Sequence edits in a minibinder against a DUF882 domain-containing protein

The target is a DUF882 domain-containing protein from Roseibium sp. RKSG952.

Target sequence: MNRRDLLKGLVCSATGLIVPSFVSAGTLLSDIPLRLYNAHTKERYDIELFVNGGWNKAALLVCDWMMRDWRQTETVQCDRQLYAAMYVVQRHFSADSPIIVNSGYRSSTTNENLRKRALKKTGGKITLEVPAVNSLHIKGKALDFEIKGVSNKALAKKVKELEFGGVGRYPGFVHMDTGRVRQWGLPV

Starting binder sequence: MLEKIKKEARKRGLSSLNAILALLAVDEGFKRGKSPEEILKEQRELFEDEEDFEKFKELFNIVLKERQ

Predicted structure:
């Protein structure tokens, strides 16, 4: 009745040294921070999100800051389930490997501007690179990310297996959201 | 046990994430000597919808019974 049983369930699809550290009960790894690096702002935080069996309210606000629309300097309360999902995914691959945040919350203004730019580039064609009008990024329910040292194919495969929500594999990142379970993009 | 708890979560319309979170919360809370009530209170922050939290409490109680 300890963390090792839970971590065994989380590590069943992964191999190597990264995951065994999660099965050790009562170690420093039991209170591992959520490690975030924002690729655009260059901000880096080790966030004590899950400590002593509880979810830290102040830490969740730091996550909101890290996930902000950096183009508009706009912060919203993102879906707390998304942060828990990020925590679980990070612990699966490595306690030390940061989540590289490529895109979190997008204001409707930012999403529209990105969509217009992509459509100009594609000649008006709706392709994978064109943001959706009703993107879950606008609702604070989606993350485009990488994990240092983990291929995007391996990352997307694991997120898909976890069934937390939607997963899309792109050439340079993986999309994860807390919407309905679904997949798209490059093969995983 | 994880697969059993995932099935119970799906019955309630909860994601597989919530099965993992229920297991994690019980294990970490008991390790620290917390009461079930205290453990549940600390999970409230992850739920925007009260109905989803009520369903999570049901799932949490199933984990408690399996651990006894």
């Amino acid at each position: 009745m300890n963390r090792r049983d839970l971590l065994k369930g989380l590590v069943c699809s992964a191999t190597g040294l990264i995951v065994p550290s999660f099965v050790s009960a009562g170690t420093l790894l039991s209170d591992i921070p959520l490690r975030l690096y924002n690729a655009h702002t260059k901000e880096r935080y080790d966030i004590e999100l899950f400590v002593n069996g509880g979810w830290n309210k102040a830490a969740l606000l730091v996550c909101d800051w890290m996930m902000r629309d950096w183009r508009q300097t706009e912060t919203v309360q993102c879906d707390r389930q998304l942060y828990a999902a990020m925590y679980v995914v990070q612990r699966h691959f490595s306690a030390d490997s940061p989540i590289i945040v490529n895109s979190g919350y997008r204001s409707s203004t930012t999403n529209e501007n990105l969509r217009k730019r992509a459509l100009k580039k594609t000649g008006g064609k709706i392709t994978l690179e064109v943001p959706a009008v009703n993107s879950l990024h606008i609702k604070g329910k989606a993350l485009d990310f990488e994990i240092k040292g983990v291929s995007n194919k391996a990352l997307a495969k694991k997120v898909k297996e976890l069934e937390f929500g939607g997963v899309g594999r792109y050439p340079g990142f993986v999309h994860m959201d807390t919407g309905r379970v679904r997949q798209w993009g490059l093969p995983v | 046990m994880l697969e059993k708890i995932k099935k119970e979560a799906r019955k309630r319309g909860l994601s597989s994430l919530n099965a993992i979170l229920a297991l994690l919360a019980v294990d970490e809370g008991f390790k620290r000597g917390k009461s079930p009530e205290e453990i549940l209170k600390e999970q409230r922050e992850l739920f925007e919808d009260e109905e989803d939290f009520e369903k999570f409490k049901e799932l949490f109680n199933i984990v408690l019974k399996e651990r006894q």

All structures and outcomes below are computed predictions, not laboratory measurements.

(1) Carrying K31A+Q43N, the binder is predicted to attach more firmly. Binder K31 only grazes the target, whereas A31 rests against target L7 and L28. Binder N43 keeps the hydrogen bond to target W55 but loses the one to the G53 backbone. New nonpolar contacts may explain the gain, although neither edit is tested alone. This candidate becomes the working design.

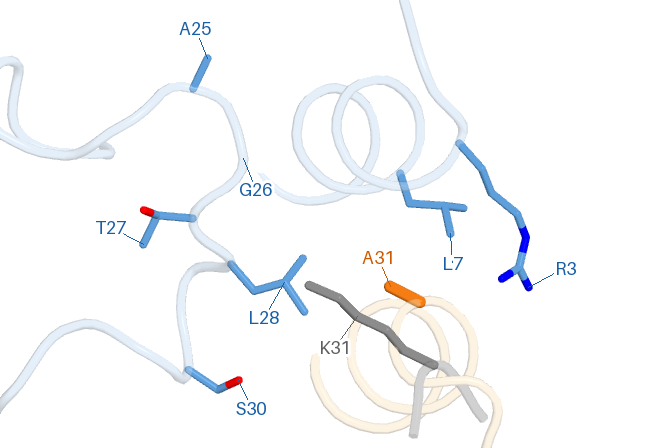
K31A near target L7, T27 and L28, with the old side chain gray, the new one orange and target residues blue. Dashes in these pictures mark polar contacts in a single prediction; a bond that most other predictions lack is treated as absent in the text.

(2) The L46I variant is expected to be better able to bind. Both residues lie against target W55 and R80 and hydrogen-bond to Q81 through their backbone, so the local contacts do not explain the gain. Elsewhere, binder L24 now meets target T15. The edit is kept.

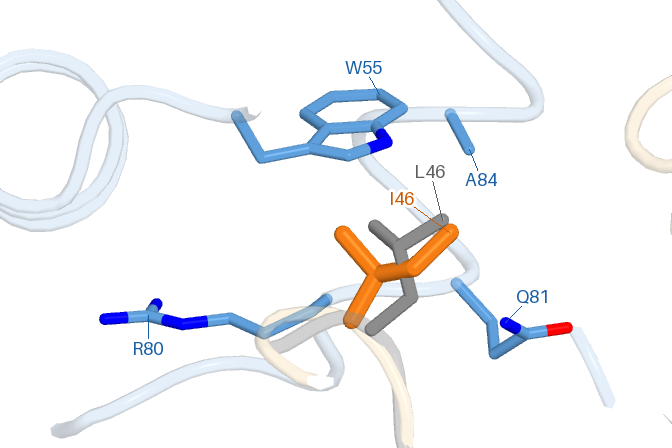
L46I beside target W55, R80, Q81 and A84.

(3) I20E+E28Q+E48K favors predicted binding. The pose shifts, and binder position 20 trades packing against target T15, V88 and F164 for a salt bridge to K158 and contact with L162. Position 28 moves from target L29 and S30 to F50 and N52, while binder S16 gains a backbone hydrogen bond to target L162. These contacts may outweigh placing binder K48 near the like-charged target K141. All three edits enter the working design.

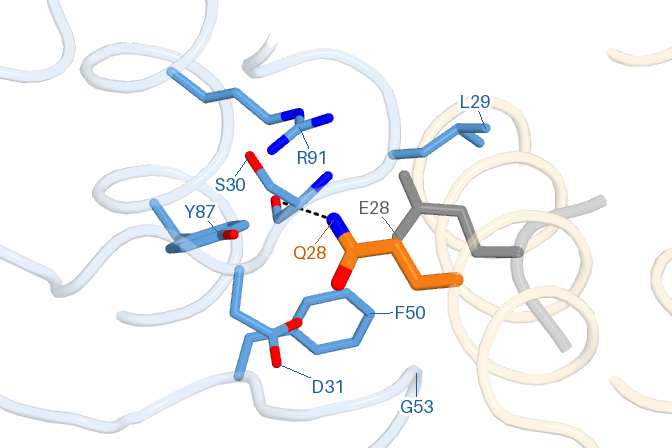
E28Q with target L29, S30, F50 and R91.

(4) For I39Q+N43F, the prediction is poorer binding. Binder Q39 makes no lasting contact. F43 lies against target F50, but its ring cannot replace asparagine's hydrogen bonds to target G53 and W55. Binder K34 also loses its bond to target N52. These losses may contribute, as may the ring's bulk or the polarity of Q39. Neither edit is kept.

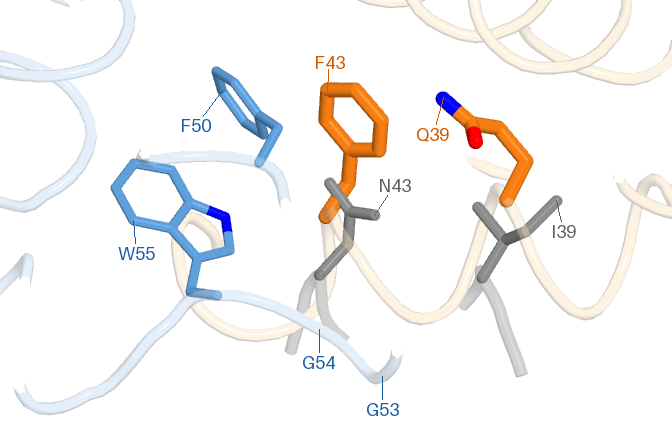
I39Q+N43F with target F50, G53, G54 and W55.

(5) Carrying R32N, the binder is about unchanged in predicted binding relative to the working design. Like arginine, asparagine touches and hydrogen-bonds to target N52, suggesting that this contact needs neither length nor positive charge. R32 stays.

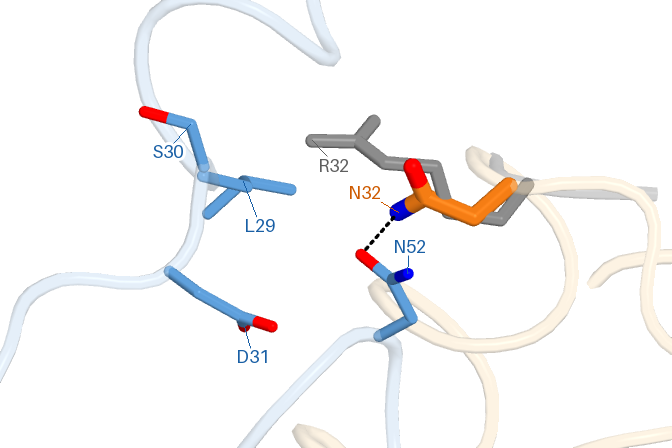
R32N near target D31 and N52.

(6) The R32K+E42R+I46L candidate looks about even in predicted binding. Binder K32 exchanges a hydrogen bond to target N52 for a salt bridge to D31. R42 adds a hydrogen bond to the target V51 backbone and packing against N52 and G54, and L46 adds contact with target A84. Binder K34 loses its bond to target N52. Gains and losses may cancel, and the edits are set aside.

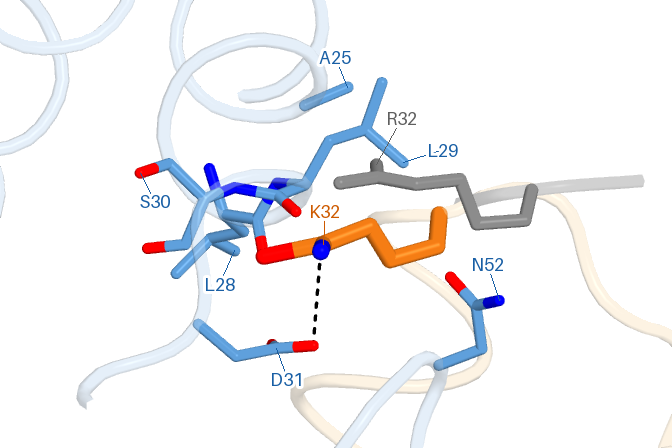
R32K near target S30, D31 and N52.

(7) With G29L, the binder is expected to attach about as firmly as before. Glycine only brushes target N52 and G53, and leucine finds no stable partner, so its extra nonpolar surface apparently goes unused. The working design keeps G29.

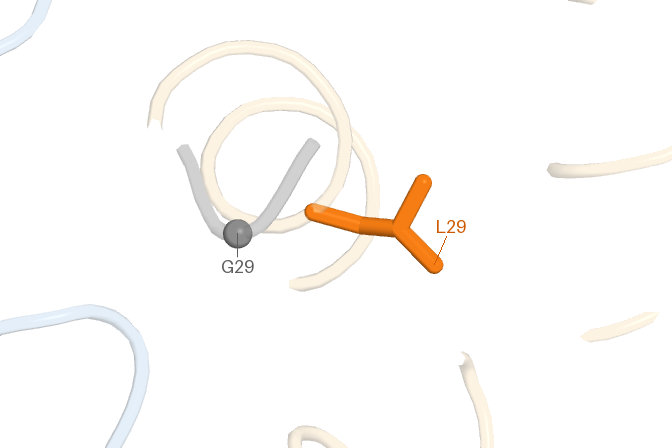
G29L, with the old binder laid onto the new pose and no target residue close enough to draw.

(8) The E42A variant is predicted to be about equally able to bind. Alanine preserves the hydrogen bond to target W55 and adds contact with G54. That bond joins two backbones, which probably explains why the glutamate side chain is dispensable. The edit is not adopted.

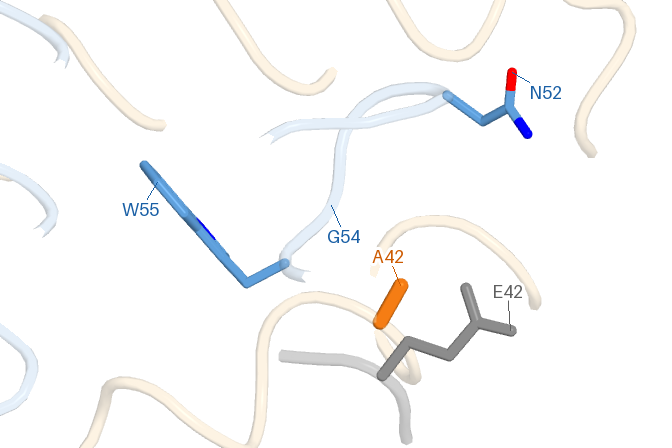
E42A beside target N52, G54 and W55.

(9) L17F+L24T+Q28N strongly disfavors predicted binding. Binder L17 sits among target A85, V88, L162 and F164; phenylalanine loses V88 and gains A84. T24 trades target R91 for Y87, and N28 leaves target N52 and hydrogen-bonds to R91. Binder L21 also loses target W55 and A84. A bulkier residue at 17 and shorter ones at 24 and 28 may fit this surface poorly, but their effects cannot be separated. The working design stands.

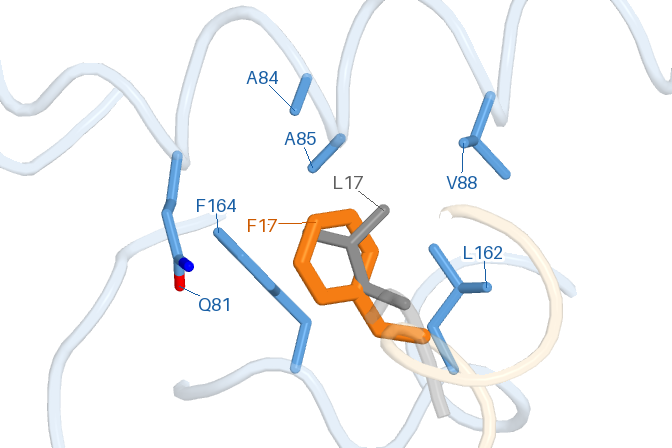
L17F among target A84, A85, V88, L162 and F164.

(10) For S16V, predicted binding is essentially unaffected. Valine gives up serine's hydrogen bond to target E163, but lies along E161, L162 and E163 and keeps the backbone bond to L162. Binder R10 gains a salt bridge to target E163, perhaps helping to compensate. S16 is retained.

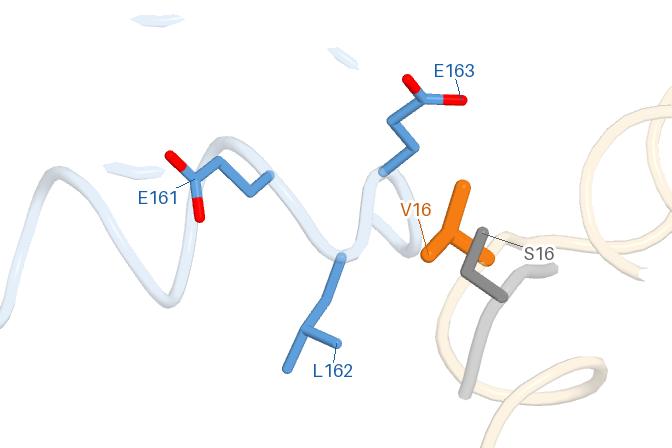
S16V beside target E161, L162 and E163.

(11) Carrying K34N+N43H, the binder roughly matches the working design in predicted binding. Binder N34 loses the bond to the target N52 backbone, and H43 exchanges hydrogen bonds to target G53 and W55 for contact with F50. The pose shifts, moving binder L21 from target W55 and A84 to Y87 and V88. This repacking may offset the lost bonds, which appear not to be essential. Neither edit is carried forward.

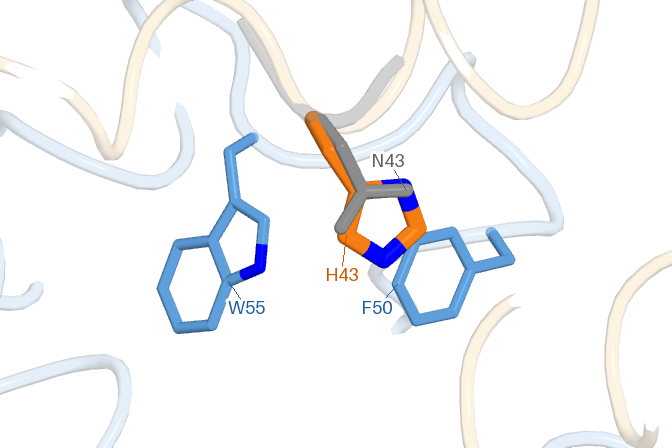
N43H near target F50 and W55, with the old binder laid onto the new pose.

(12) The L17I+R32K candidate looks like a large step backward in predicted binding. Binder I17 gains target A84 but loses V88 and L162, including the backbone bond to L162. K32 still touches target N52, without a hydrogen bond. Since candidates 5 and 6 tolerate changes at 32, the likelier cause is isoleucine's branching next to the backbone, although L17I is not tested alone. Both edits are dropped.

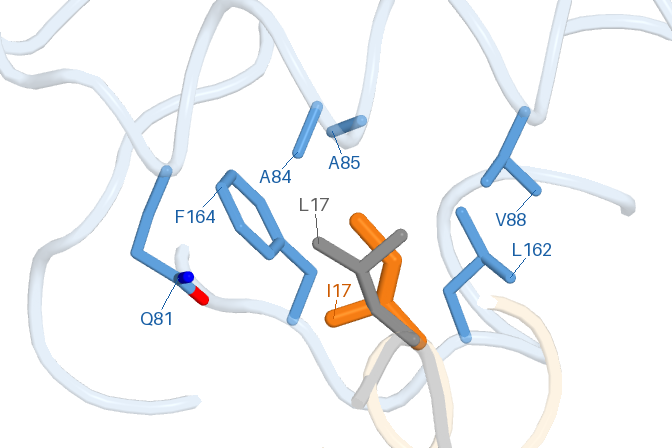
L17I among target A84, A85, V88, L162 and F164.

(13) With E20Q+A25L+G29S, the binder is predicted to attach far less firmly. Neutral Q20 loses the salt bridge to target K158 and settles against V88 and F164, while binder L25 and S29 make little or no contact. The pose shifts, and binder S16 loses its backbone bond to target L162. The charge at 20 may hold this helix in place, though the other edits could also disturb it. The working design is unchanged.

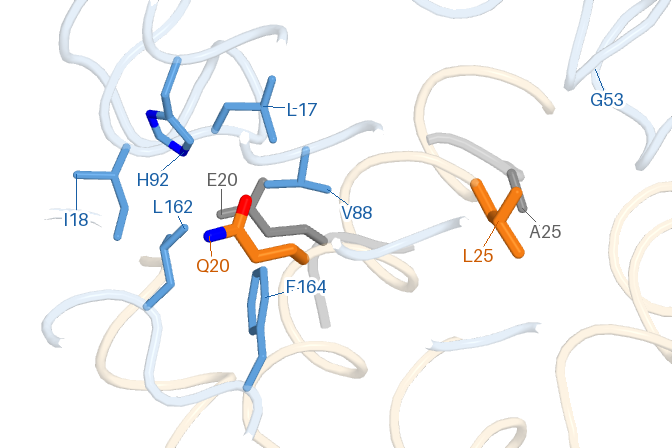
E20Q+A25L with target G53, V88, L162 and F164.

(14) The E20I+Q28Y+I46L variant is expected to be much less able to bind. Binder I20 meets target F164 in place of K158 and L162. Y28 leaves target F50 and N52 for G26, T27, S30 and G53, and L46 lacks the backbone bond to target Q81. As in candidate 13, the pose shifts and binder S16 parts from target L162, again suggesting a role for the salt bridge without isolating it. None of the edits is kept.

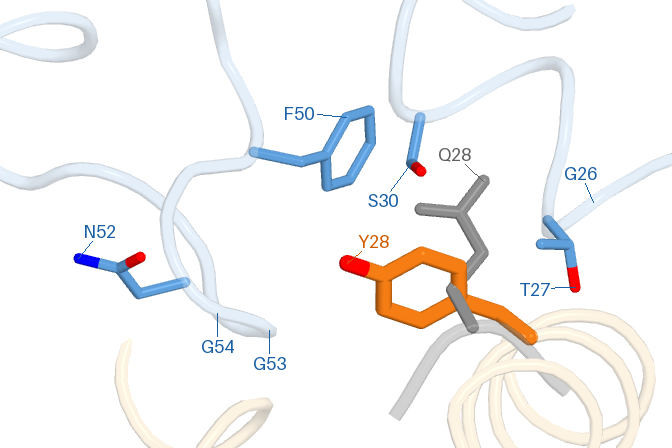
Q28Y with target G26, T27, S30, F50, N52 and G53.

(15) E45R strongly disfavors predicted binding. Binder E45 lies against target K57 and L60, whereas arginine only skims W55. The pose shifts, separating binder L21 from target W55 and binder L24 from target F50 and R91. This edit alone accounts for the decline, plausibly because target K57 repels the new positive charge. E45 stays.

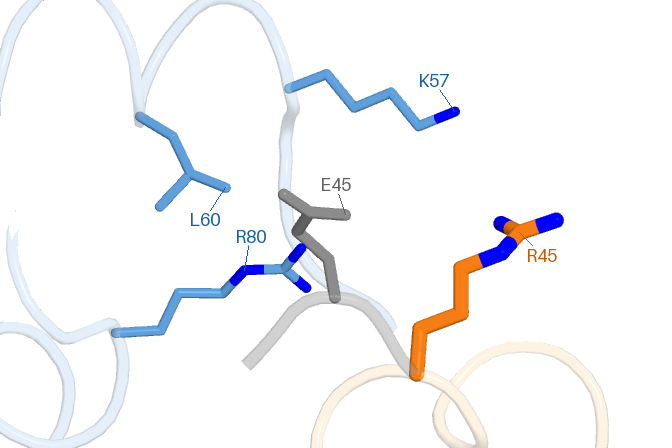
E45R near target K57, L60 and R80.

The best design overall is candidate 3, which carries I20E+E28Q+K31A+Q43N+L46I+E48K. Its predicted binding is far better than that of the start, and its interface is modelled with confidence.

Final binder sequence: MLEKIKKEARKRGLSSLNAELALLAVDQGFARGKSPEEILKENREIFKDEEDFEKFKELFNIVLKERQ

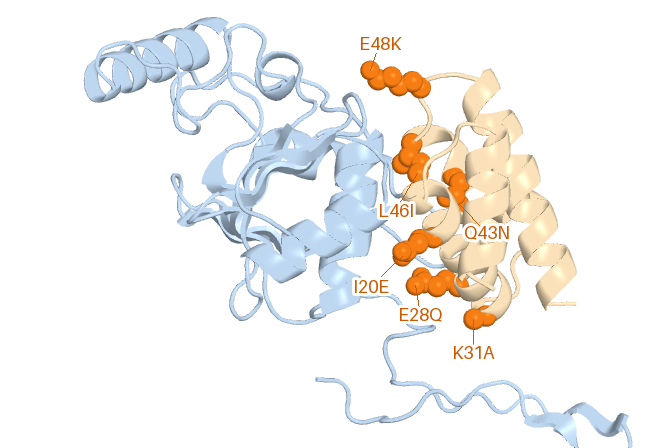
The final complex, with the target pale blue, the binder pale orange and side chains that differ from the start as orange spheres.

The predictions favor a nonpolar binding face supported by two acidic residues. Binder L17 fits among target A85, V88, L162 and F164, while binder L21 and L24 cover target W55, A84, F50 and R91. At binder position 46, against target W55 and R80, isoleucine outperforms leucine as a single edit. Glutamate is favored at 45, beside target K57, and probably at 20, opposite target K158, although the evidence there comes from combined edits.

The favored design also places the amides Q28 against target F50 and N52, and N43 against target G53 and W55. Binder positions 16, 32 and 42 tolerate the alternatives tried, with 16 and 42 keeping their backbone bonds. The predictions argue most directly against arginine at 45 and, from combined edits, against removing the charge at 20 or replacing L17 with phenylalanine or isoleucine.